Researcher: The target is a bacterial CENP-V/GFA domain-containing protein.

Target sequence: MSELSMIKGSCLCGAVNISTSSINHHLAACHCNMCRKWGGAALLGVECNDGISFEGEENIQVYQSSQWAERGFCQKCGSNLFYRLKENNHYYVPVGIFDNADNLVFDLEVFIEEKPNYYSFANETKKMTGEELFSMFSSSSEKE

Starting minibinder: SSKEDKLMFREMAKGVNEFDPDVLAKFFIKQAKRSGISKAFMMTYFFGQKMTSKNRKKLLKKFLKYAKSKNPKVAKSAAELAEVIKQQ

This is the structural model for those sequences.
């Protein structure tokens, strides 16, 4: 496995191309209401550690989905391309956008209390409520 | 303490509408200082979605009160969190 390989992907129609040099290989699903409305199912999102480069960015439409985040999609084909945290400019990309993201381990599900009953993943995952996730924010940043 | 915050989050998950809006406002403002404003936005949004309209209005009033604080960090955080509730 080469950590120096570019990880590349595109929207469905090819008008937007995405690349990044580094991703978090621990893949998570988000079951929150916003993610499910956005993509029609849980968001399986890849965290991009070193930012992201776009070709064809004039074809990206951005929706301000909250005070803390925005969501980008291709205006030609509708492919959802990213969720971006504004504070730290971190990108989360629907995993299917990438053509060569490999060595991913799906081991985390967040906002499990918002997951509807009509699906379940067979993977062995750590399952977290939103409250548990928020508790982790508080404890990690202020320890002594 | 982080142990107190964890207990608070657990109790809020059980019934956020059972909480005094002033207690909630202070807690979310505290989280902006401890965890950063973006995380406080997220917490305020997701718990706000679980609140009744009546209780969201009460929470908004408390944030607007704290937006007038003489402590500039508290005032700024409170004003920004008020916007999250206004848009619900």

Modeller: All structures and outcomes here are computed predictions, plausible but unverified by measurement.

Researcher: The first step puts Phe41Tyr and Met42Glu into the binder's third helix. What happens?

Modeller: Phe41 rests against target Gln67 and Trp68, and Met42 against target Trp68 and Phe137. The pair is predicted to weaken binding, so the start remains our reference. No reliable pose emerges. Burying a charge between aromatic rings may be costly, but neither substitution is tested alone.

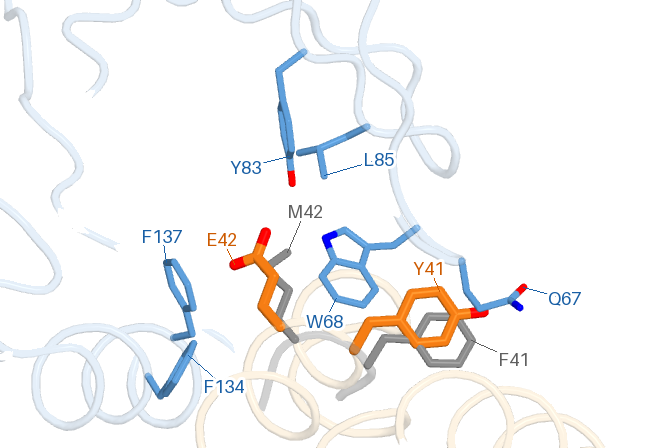
Met42Glu and Phe41Tyr, with old side chains gray, new ones orange, and target residues including Gln67, Trp68 and Phe137 blue. In every panel, a dashed line is a polar contact in that particular model; the text counts only contacts that most of the models share.

Researcher: What about Arg10Thr in the first helix?

Modeller: Arg10 only grazes target Glu131. The result is a predicted loss, with the binder's placement uncertain. So faint a contact hardly explains it, though threonine may suit the helix less well.

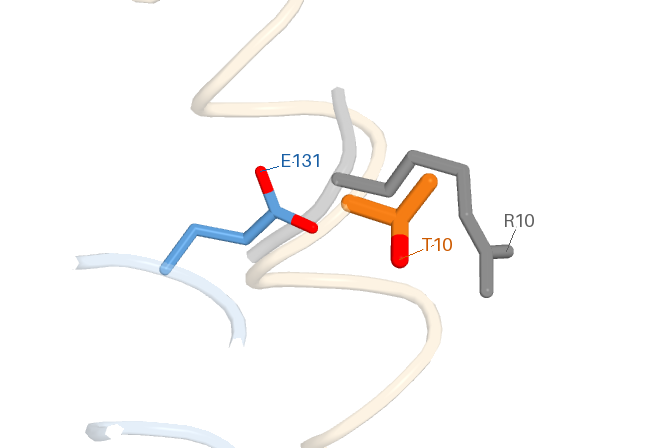
Arg10Thr beside target Glu131.

Researcher: And Phe46Tyr in the third helix?

Modeller: Phe46 touches target Cys32, Trp68, Phe111 and Phe134. The substitution is expected to enhance affinity and joins the reference. Tyrosine keeps target Phe111 and Phe134, trades the other two for Glu113 and Gly130, and hydrogen bonds to Glu113 and Glu131. Its hydroxyl probably suits the acidic rim of this aromatic patch.

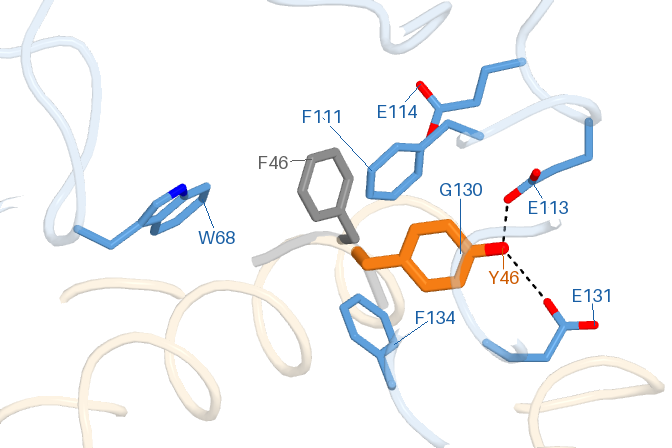
Phe46Tyr among target Phe111, Glu113, Gly130, Glu131 and Phe134.

Researcher: How does Lys39Gln fare, in the same helix?

Modeller: Lys39 lies against target Phe137. Predicted binding is essentially unchanged, and the reference keeps lysine. Glutamine meets the same ring, suggesting that either side chain's carbons can supply this contact.

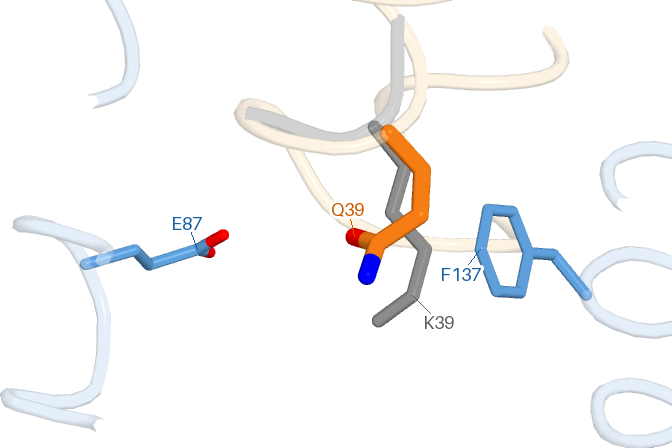
Lys39Gln near target Glu87 and Phe137.

Researcher: What does Gln31His do in the second helix?

Modeller: Gln31 hydrogen bonds to target Ser138. Histidine brings a large predicted loss. It touches that serine without the bond, while binder Met42 shifts from target Phe134 to Phe137. The rigid ring may be unable to reproduce the flexible amide's geometry.

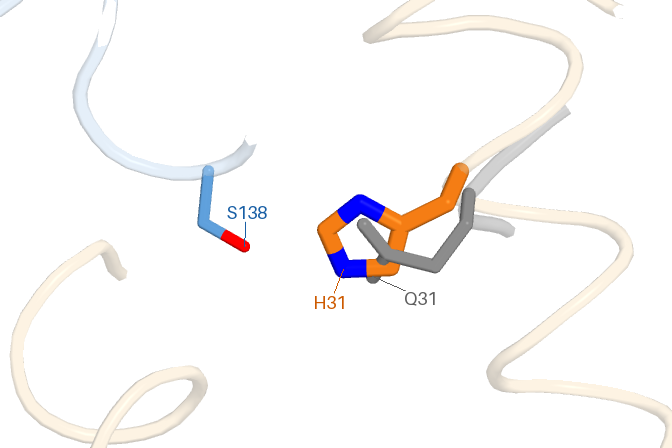
Gln31His beside target Ser138.

Researcher: And Ser38Tyr in the third helix?

Modeller: Ser38 sits against target Glu87, with backbone and side-chain hydrogen bonds. Tyrosine is predicted to strengthen binding and is carried forward. It gives up those bonds but spreads across target Gln67, Trp68, Lys86 and Glu87, and that broader coverage probably helps. Binder Lys39 also gains a salt bridge to target Glu87, while binder Tyr46 loses its bond to target Glu131.

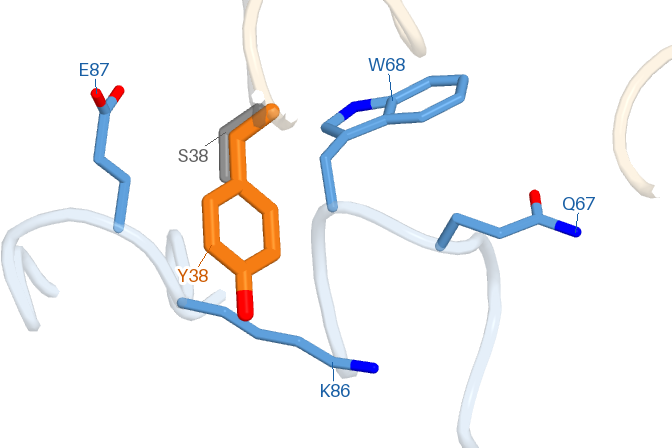
Ser38Tyr among target Gln67, Trp68, Lys86 and Glu87.

Researcher: What comes of Phe9Ile in the first helix with Glu83Tyr in the fifth?

Modeller: Phe9 contacts target Phe134 and Ser135, while Glu83 just brushes target Gln67. This variant is inferior by the score. Ile9 meets target Glu131 and Phe134, Tyr83 settles on Gln67, and binder Phe47 loses its packing against Phe134. Poorer coverage of that target ring could matter, but the two effects cannot be separated.

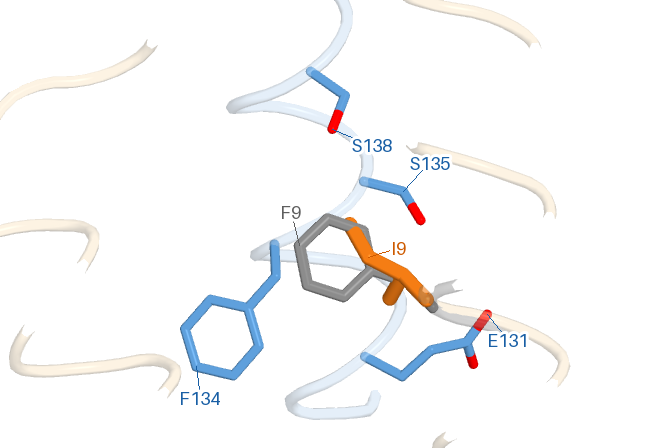
Phe9Ile near target Glu131, Phe134 and Ser135.

Researcher: How about Met43Tyr in the third helix?

Modeller: Met43 lies against target Phe134 and Phe137. Expected affinity stays about level, so methionine remains. Tyrosine reaches both rings, although binder Met42 loses target Phe134. The added bulk apparently offers no net benefit.

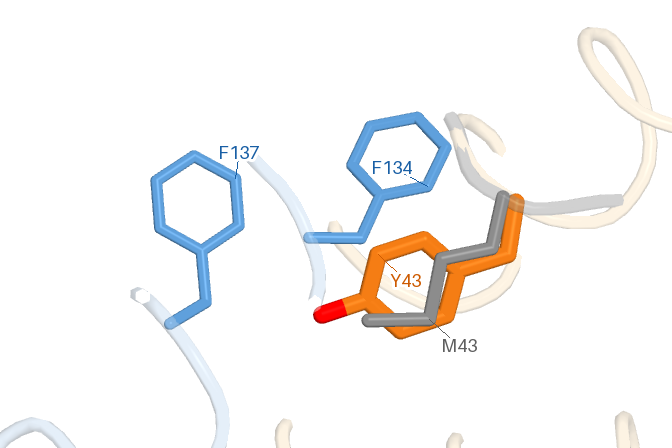
Met43Tyr beside target Phe134 and Phe137.

Researcher: What happens with Tyr46Glu?

Modeller: Tyr46 nestles among target Phe111, Glu113, Gly130 and Phe134, hydrogen bonding to Glu113. Glutamate is expected to reduce affinity sharply. There is no dependable pose, but it likely sacrifices aromatic packing while bringing negative charge to an acidic region.

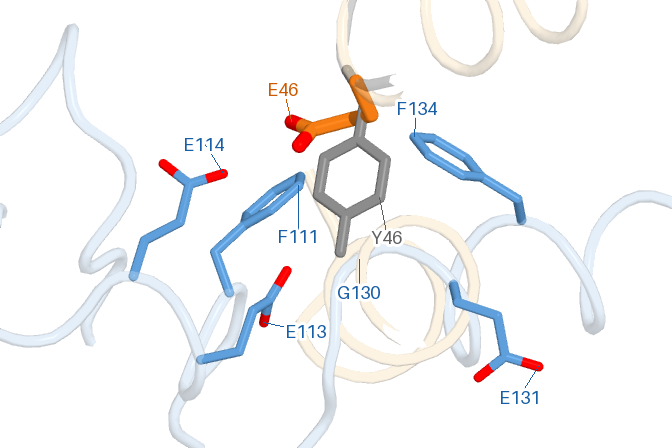
Tyr46Glu, laid onto the reference pose, near target Phe111, Glu113 and Phe134.

Researcher: And Tyr38Val together with Met43Leu?

Modeller: Tyr38 covers target Gln67, Trp68, Lys86 and Glu87, and Met43 spans target Phe134 and Phe137. The predicted loss is large. Of those partners, valine keeps only Glu87 and leucine only Phe134. Salt bridges from binder Arg34 and Lys39 to target Glu142 and Glu87, respectively, also disappear. Shorter reach plausibly outweighs new contacts made by binder Phe9 and Tyr46, though either substitution could be responsible.

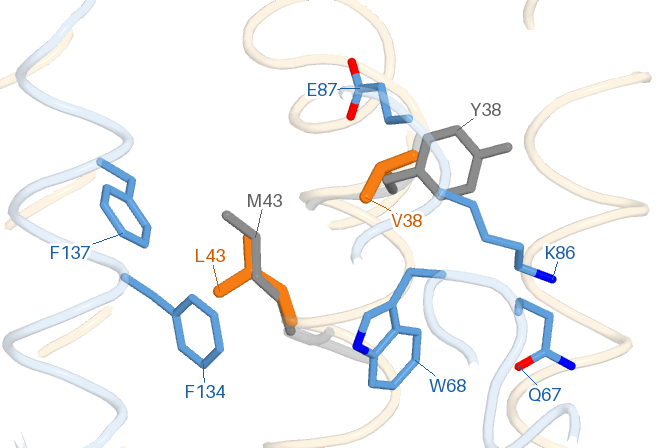
Tyr38Val and Met43Leu with target Trp68, Glu87, Phe134 and Phe137.

Researcher: What does Lys6Tyr do in the first helix?

Modeller: Lys6 skims target Ser135 and Ser139. Predicted binding is much the same, and lysine stays. Tyrosine leans on Ser135, and binder Tyr46 regains its bond to target Glu131, but these additions bring no evident advantage.

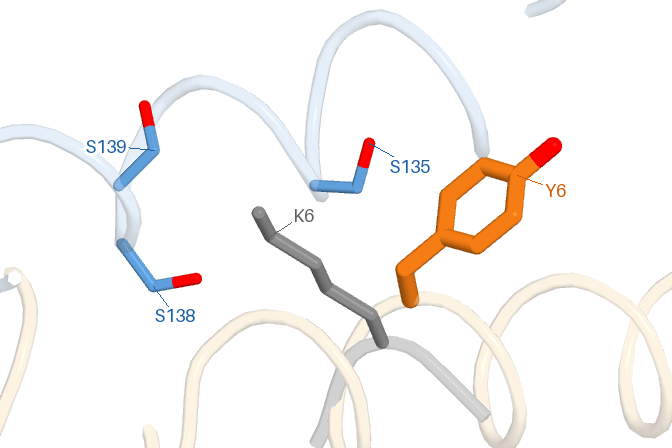
Lys6Tyr near target Ser135, Ser138 and Ser139.

Researcher: How about Ser2His, also in the first helix, with Tyr38Arg?

Modeller: Ser2 makes a backbone hydrogen bond with target Glu144, and Tyr38 spans the target loops bearing Trp68 and Glu87. The combination is far inferior by the score. Its placement is unresolved. Losing the tyrosine ring is a plausible cause, though histidine may contribute.

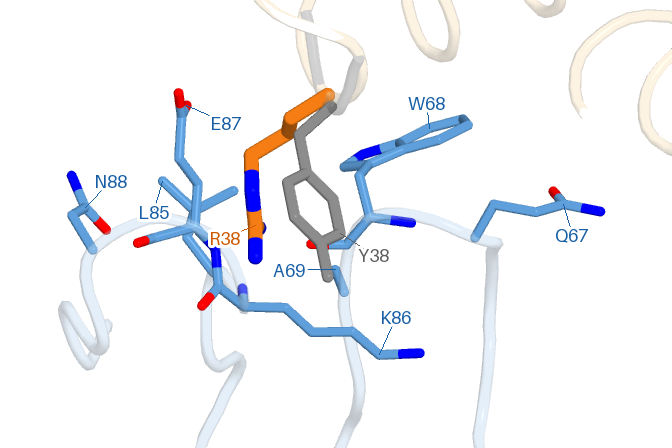
Tyr38Arg, laid onto the reference pose, near target Gln67, Trp68, Lys86 and Glu87.

Researcher: And Phe9Lys with Tyr45Lys?

Modeller: Phe9 touches target Phe134 and Ser135, while Tyr45, in the third helix, touches target Met34 and Trp68. Together they are predicted to weaken binding greatly when changed to lysine. No clear pose results, perhaps because two rings facing largely nonpolar surfaces become charged chains.

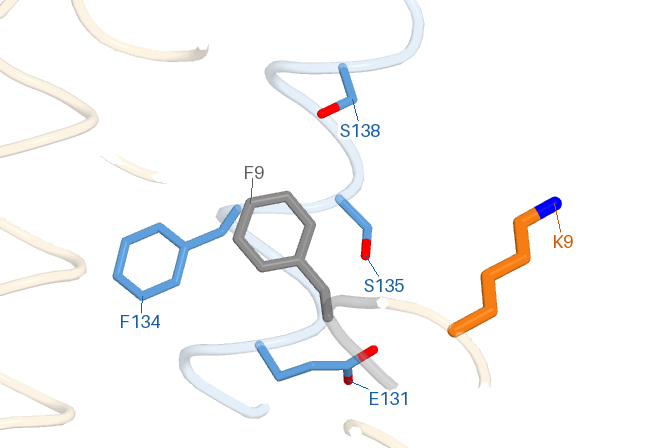
Phe9Lys, laid onto the reference pose, near target Glu131, Phe134 and Ser135.

Researcher: What about Tyr38Lys alone?

Modeller: Tyr38 again starts against target Gln67, Trp68, Lys86 and Glu87. A large predicted loss follows, without a trustworthy pose. Positive charge apparently cannot replace the broad ring, even with target Glu87 nearby.

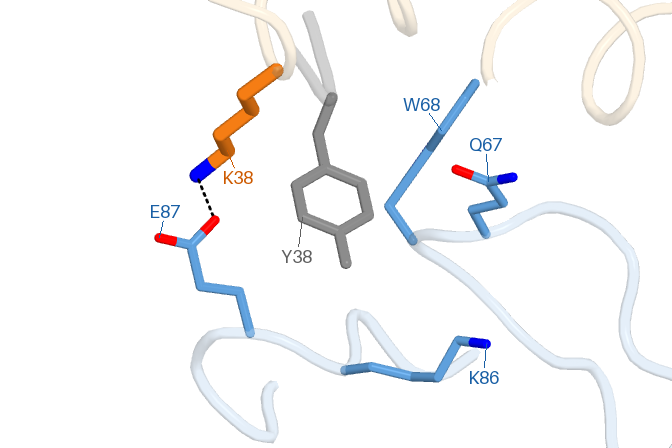
Tyr38Lys with target Gln67, Trp68, Lys86 and Glu87.

Researcher: And next door, Lys39Ser?

Modeller: Lys39 now pairs with target Glu87 as well as resting on Phe137. Serine is expected to reduce affinity. It loses the salt bridge and scarcely reaches Phe137, and binder Phe47 slips off target Phe134. Since glutamine is tolerated in the earlier reference, which lacks the bridge, length may matter as well as charge.

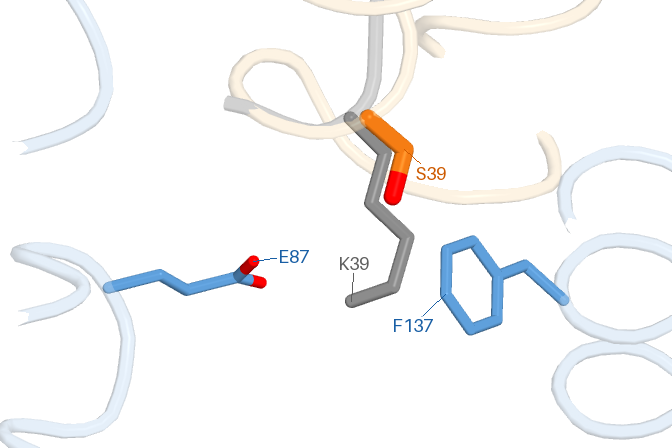
Lys39Ser near target Glu87 and Phe137.

Researcher: What comes of Phe9Leu with Ser35Leu?

Modeller: Phe9 contacts target Phe134 and Ser135, while Ser35, in the second helix, makes only glancing contact with target Glu87 and Phe137. This step is a predicted gain, and both substitutions enter the reference. Leu9 keeps target Phe134, although binder Phe47 loosens from it, and Leu35 fits against target Phe137 and Ser138. That new nonpolar packing may explain the gain, but neither leucine is tested separately.

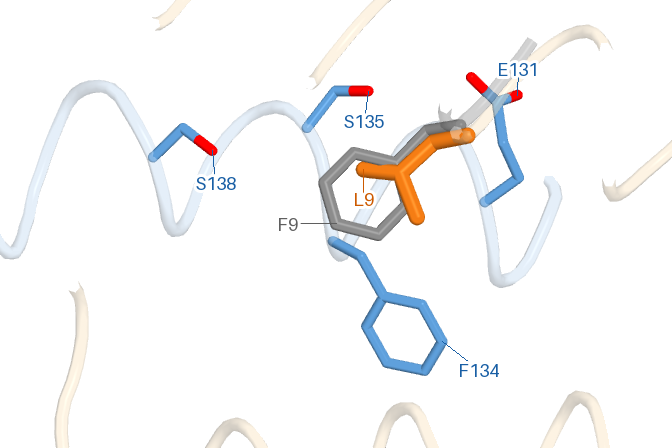
Phe9Leu near target Glu131, Phe134 and Ser135.

Researcher: How do Arg34Pro and Phe47Ile fare together?

Modeller: Arg34, in the second helix, has no consistent target partner here, and Phe47, in the third, only brushes target Phe134. The variant is expected to reduce affinity substantially. Ile47 meets Phe134, but binder Tyr46 leaves target Glu113 and Gly130 for Cys32 and Trp68, losing its hydrogen bond. Proline may distort its helix, or isoleucine may displace the neighbouring tyrosine.

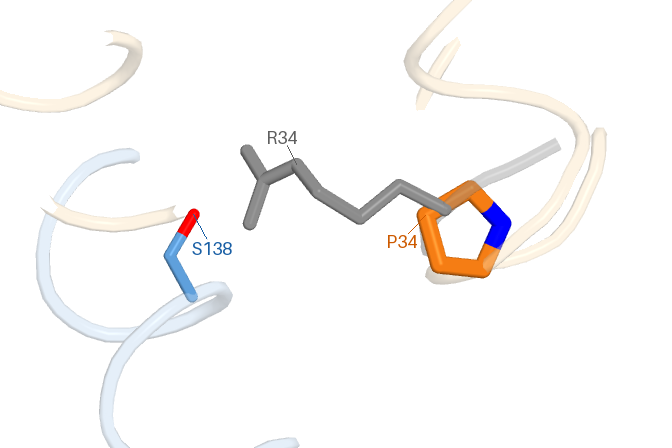
Arg34Pro with target Ser138.

Researcher: And Met43Ile with Tyr46Leu?

Modeller: Met43 now touches target Phe134, while Tyr46 contacts target Phe111, Gly130 and Phe134 and bonds to Glu113. The pair is far inferior by the score. Ile43 keeps Phe134, but Leu46 reaches only target Gly130 and Glu131, and binder Leu35 moves from target Phe137 to Phe134. Losing the ring and hydroxyl probably hurts, though isoleucine's share is unknown.

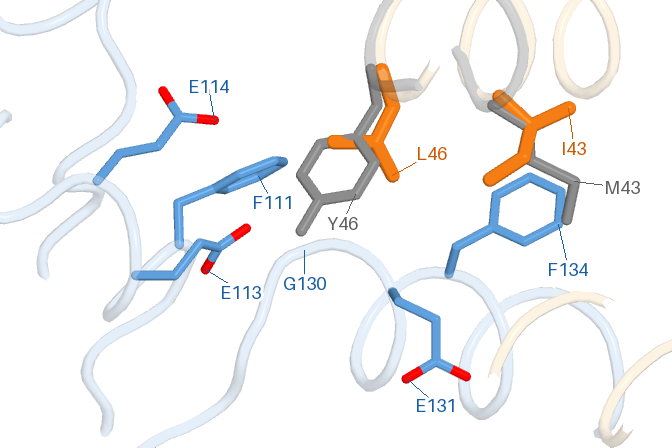
Tyr46Leu and Met43Ile among target Phe111, Glu113, Gly130, Glu131 and Phe134.

Researcher: Which design ranks highest overall?

Modeller: The reference carrying Phe9Leu, Ser35Leu, Ser38Tyr and Phe46Tyr. It is far superior to the start by the score, and its interface is confidently predicted.

Final sequence: SSKEDKLMLREMAKGVNEFDPDVLAKFFIKQAKRLGIYKAFMMTYYFGQKMTSKNRKKLLKKFLKYAKSKNPKVAKSAAELAEVIKQQ

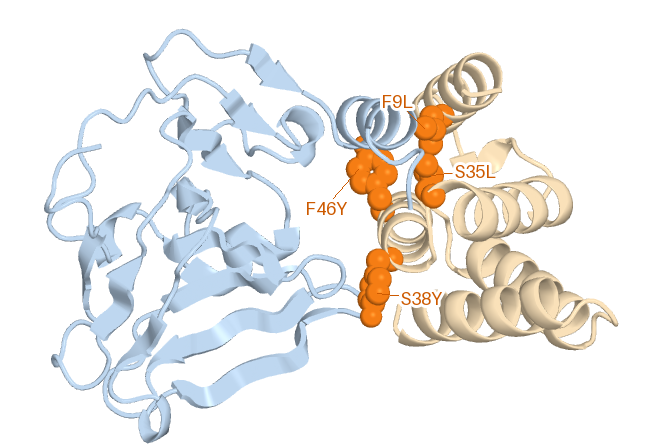
The whole final complex, with the target pale blue, the binder pale orange and side chains that differ from the start as orange spheres.

Researcher: What does this target want from a binder?

Modeller: The predictions favor broad packing over target Trp68, Phe111, Phe134 and Phe137, with polar partners for nearby glutamates. The binder's third helix carries most of it. The clearest preferences are tyrosine at 46, combining ring packing with a bond to target Glu113, and tyrosine at 38, spanning two target loops. Binder Phe41, Met42 and Tyr45 surround target Trp68, though support for keeping them comes only from paired substitutions. Position 43 accepts methionine or tyrosine, and 39 suits a long side chain, with lysine able to pair with target Glu87.

On the binder's other helices, the predictions favor leucines at 9 and 35 as a pair, glutamine at 31 bonding to target Ser138, and arginine over threonine at 10. They disfavor lysine at 38, glutamate at 46, histidine at 31 and serine at 39. Less directly, paired substitutions argue against charges at 9, 42 and 45, smaller aliphatic side chains at 38 and 46, and proline in the second helix.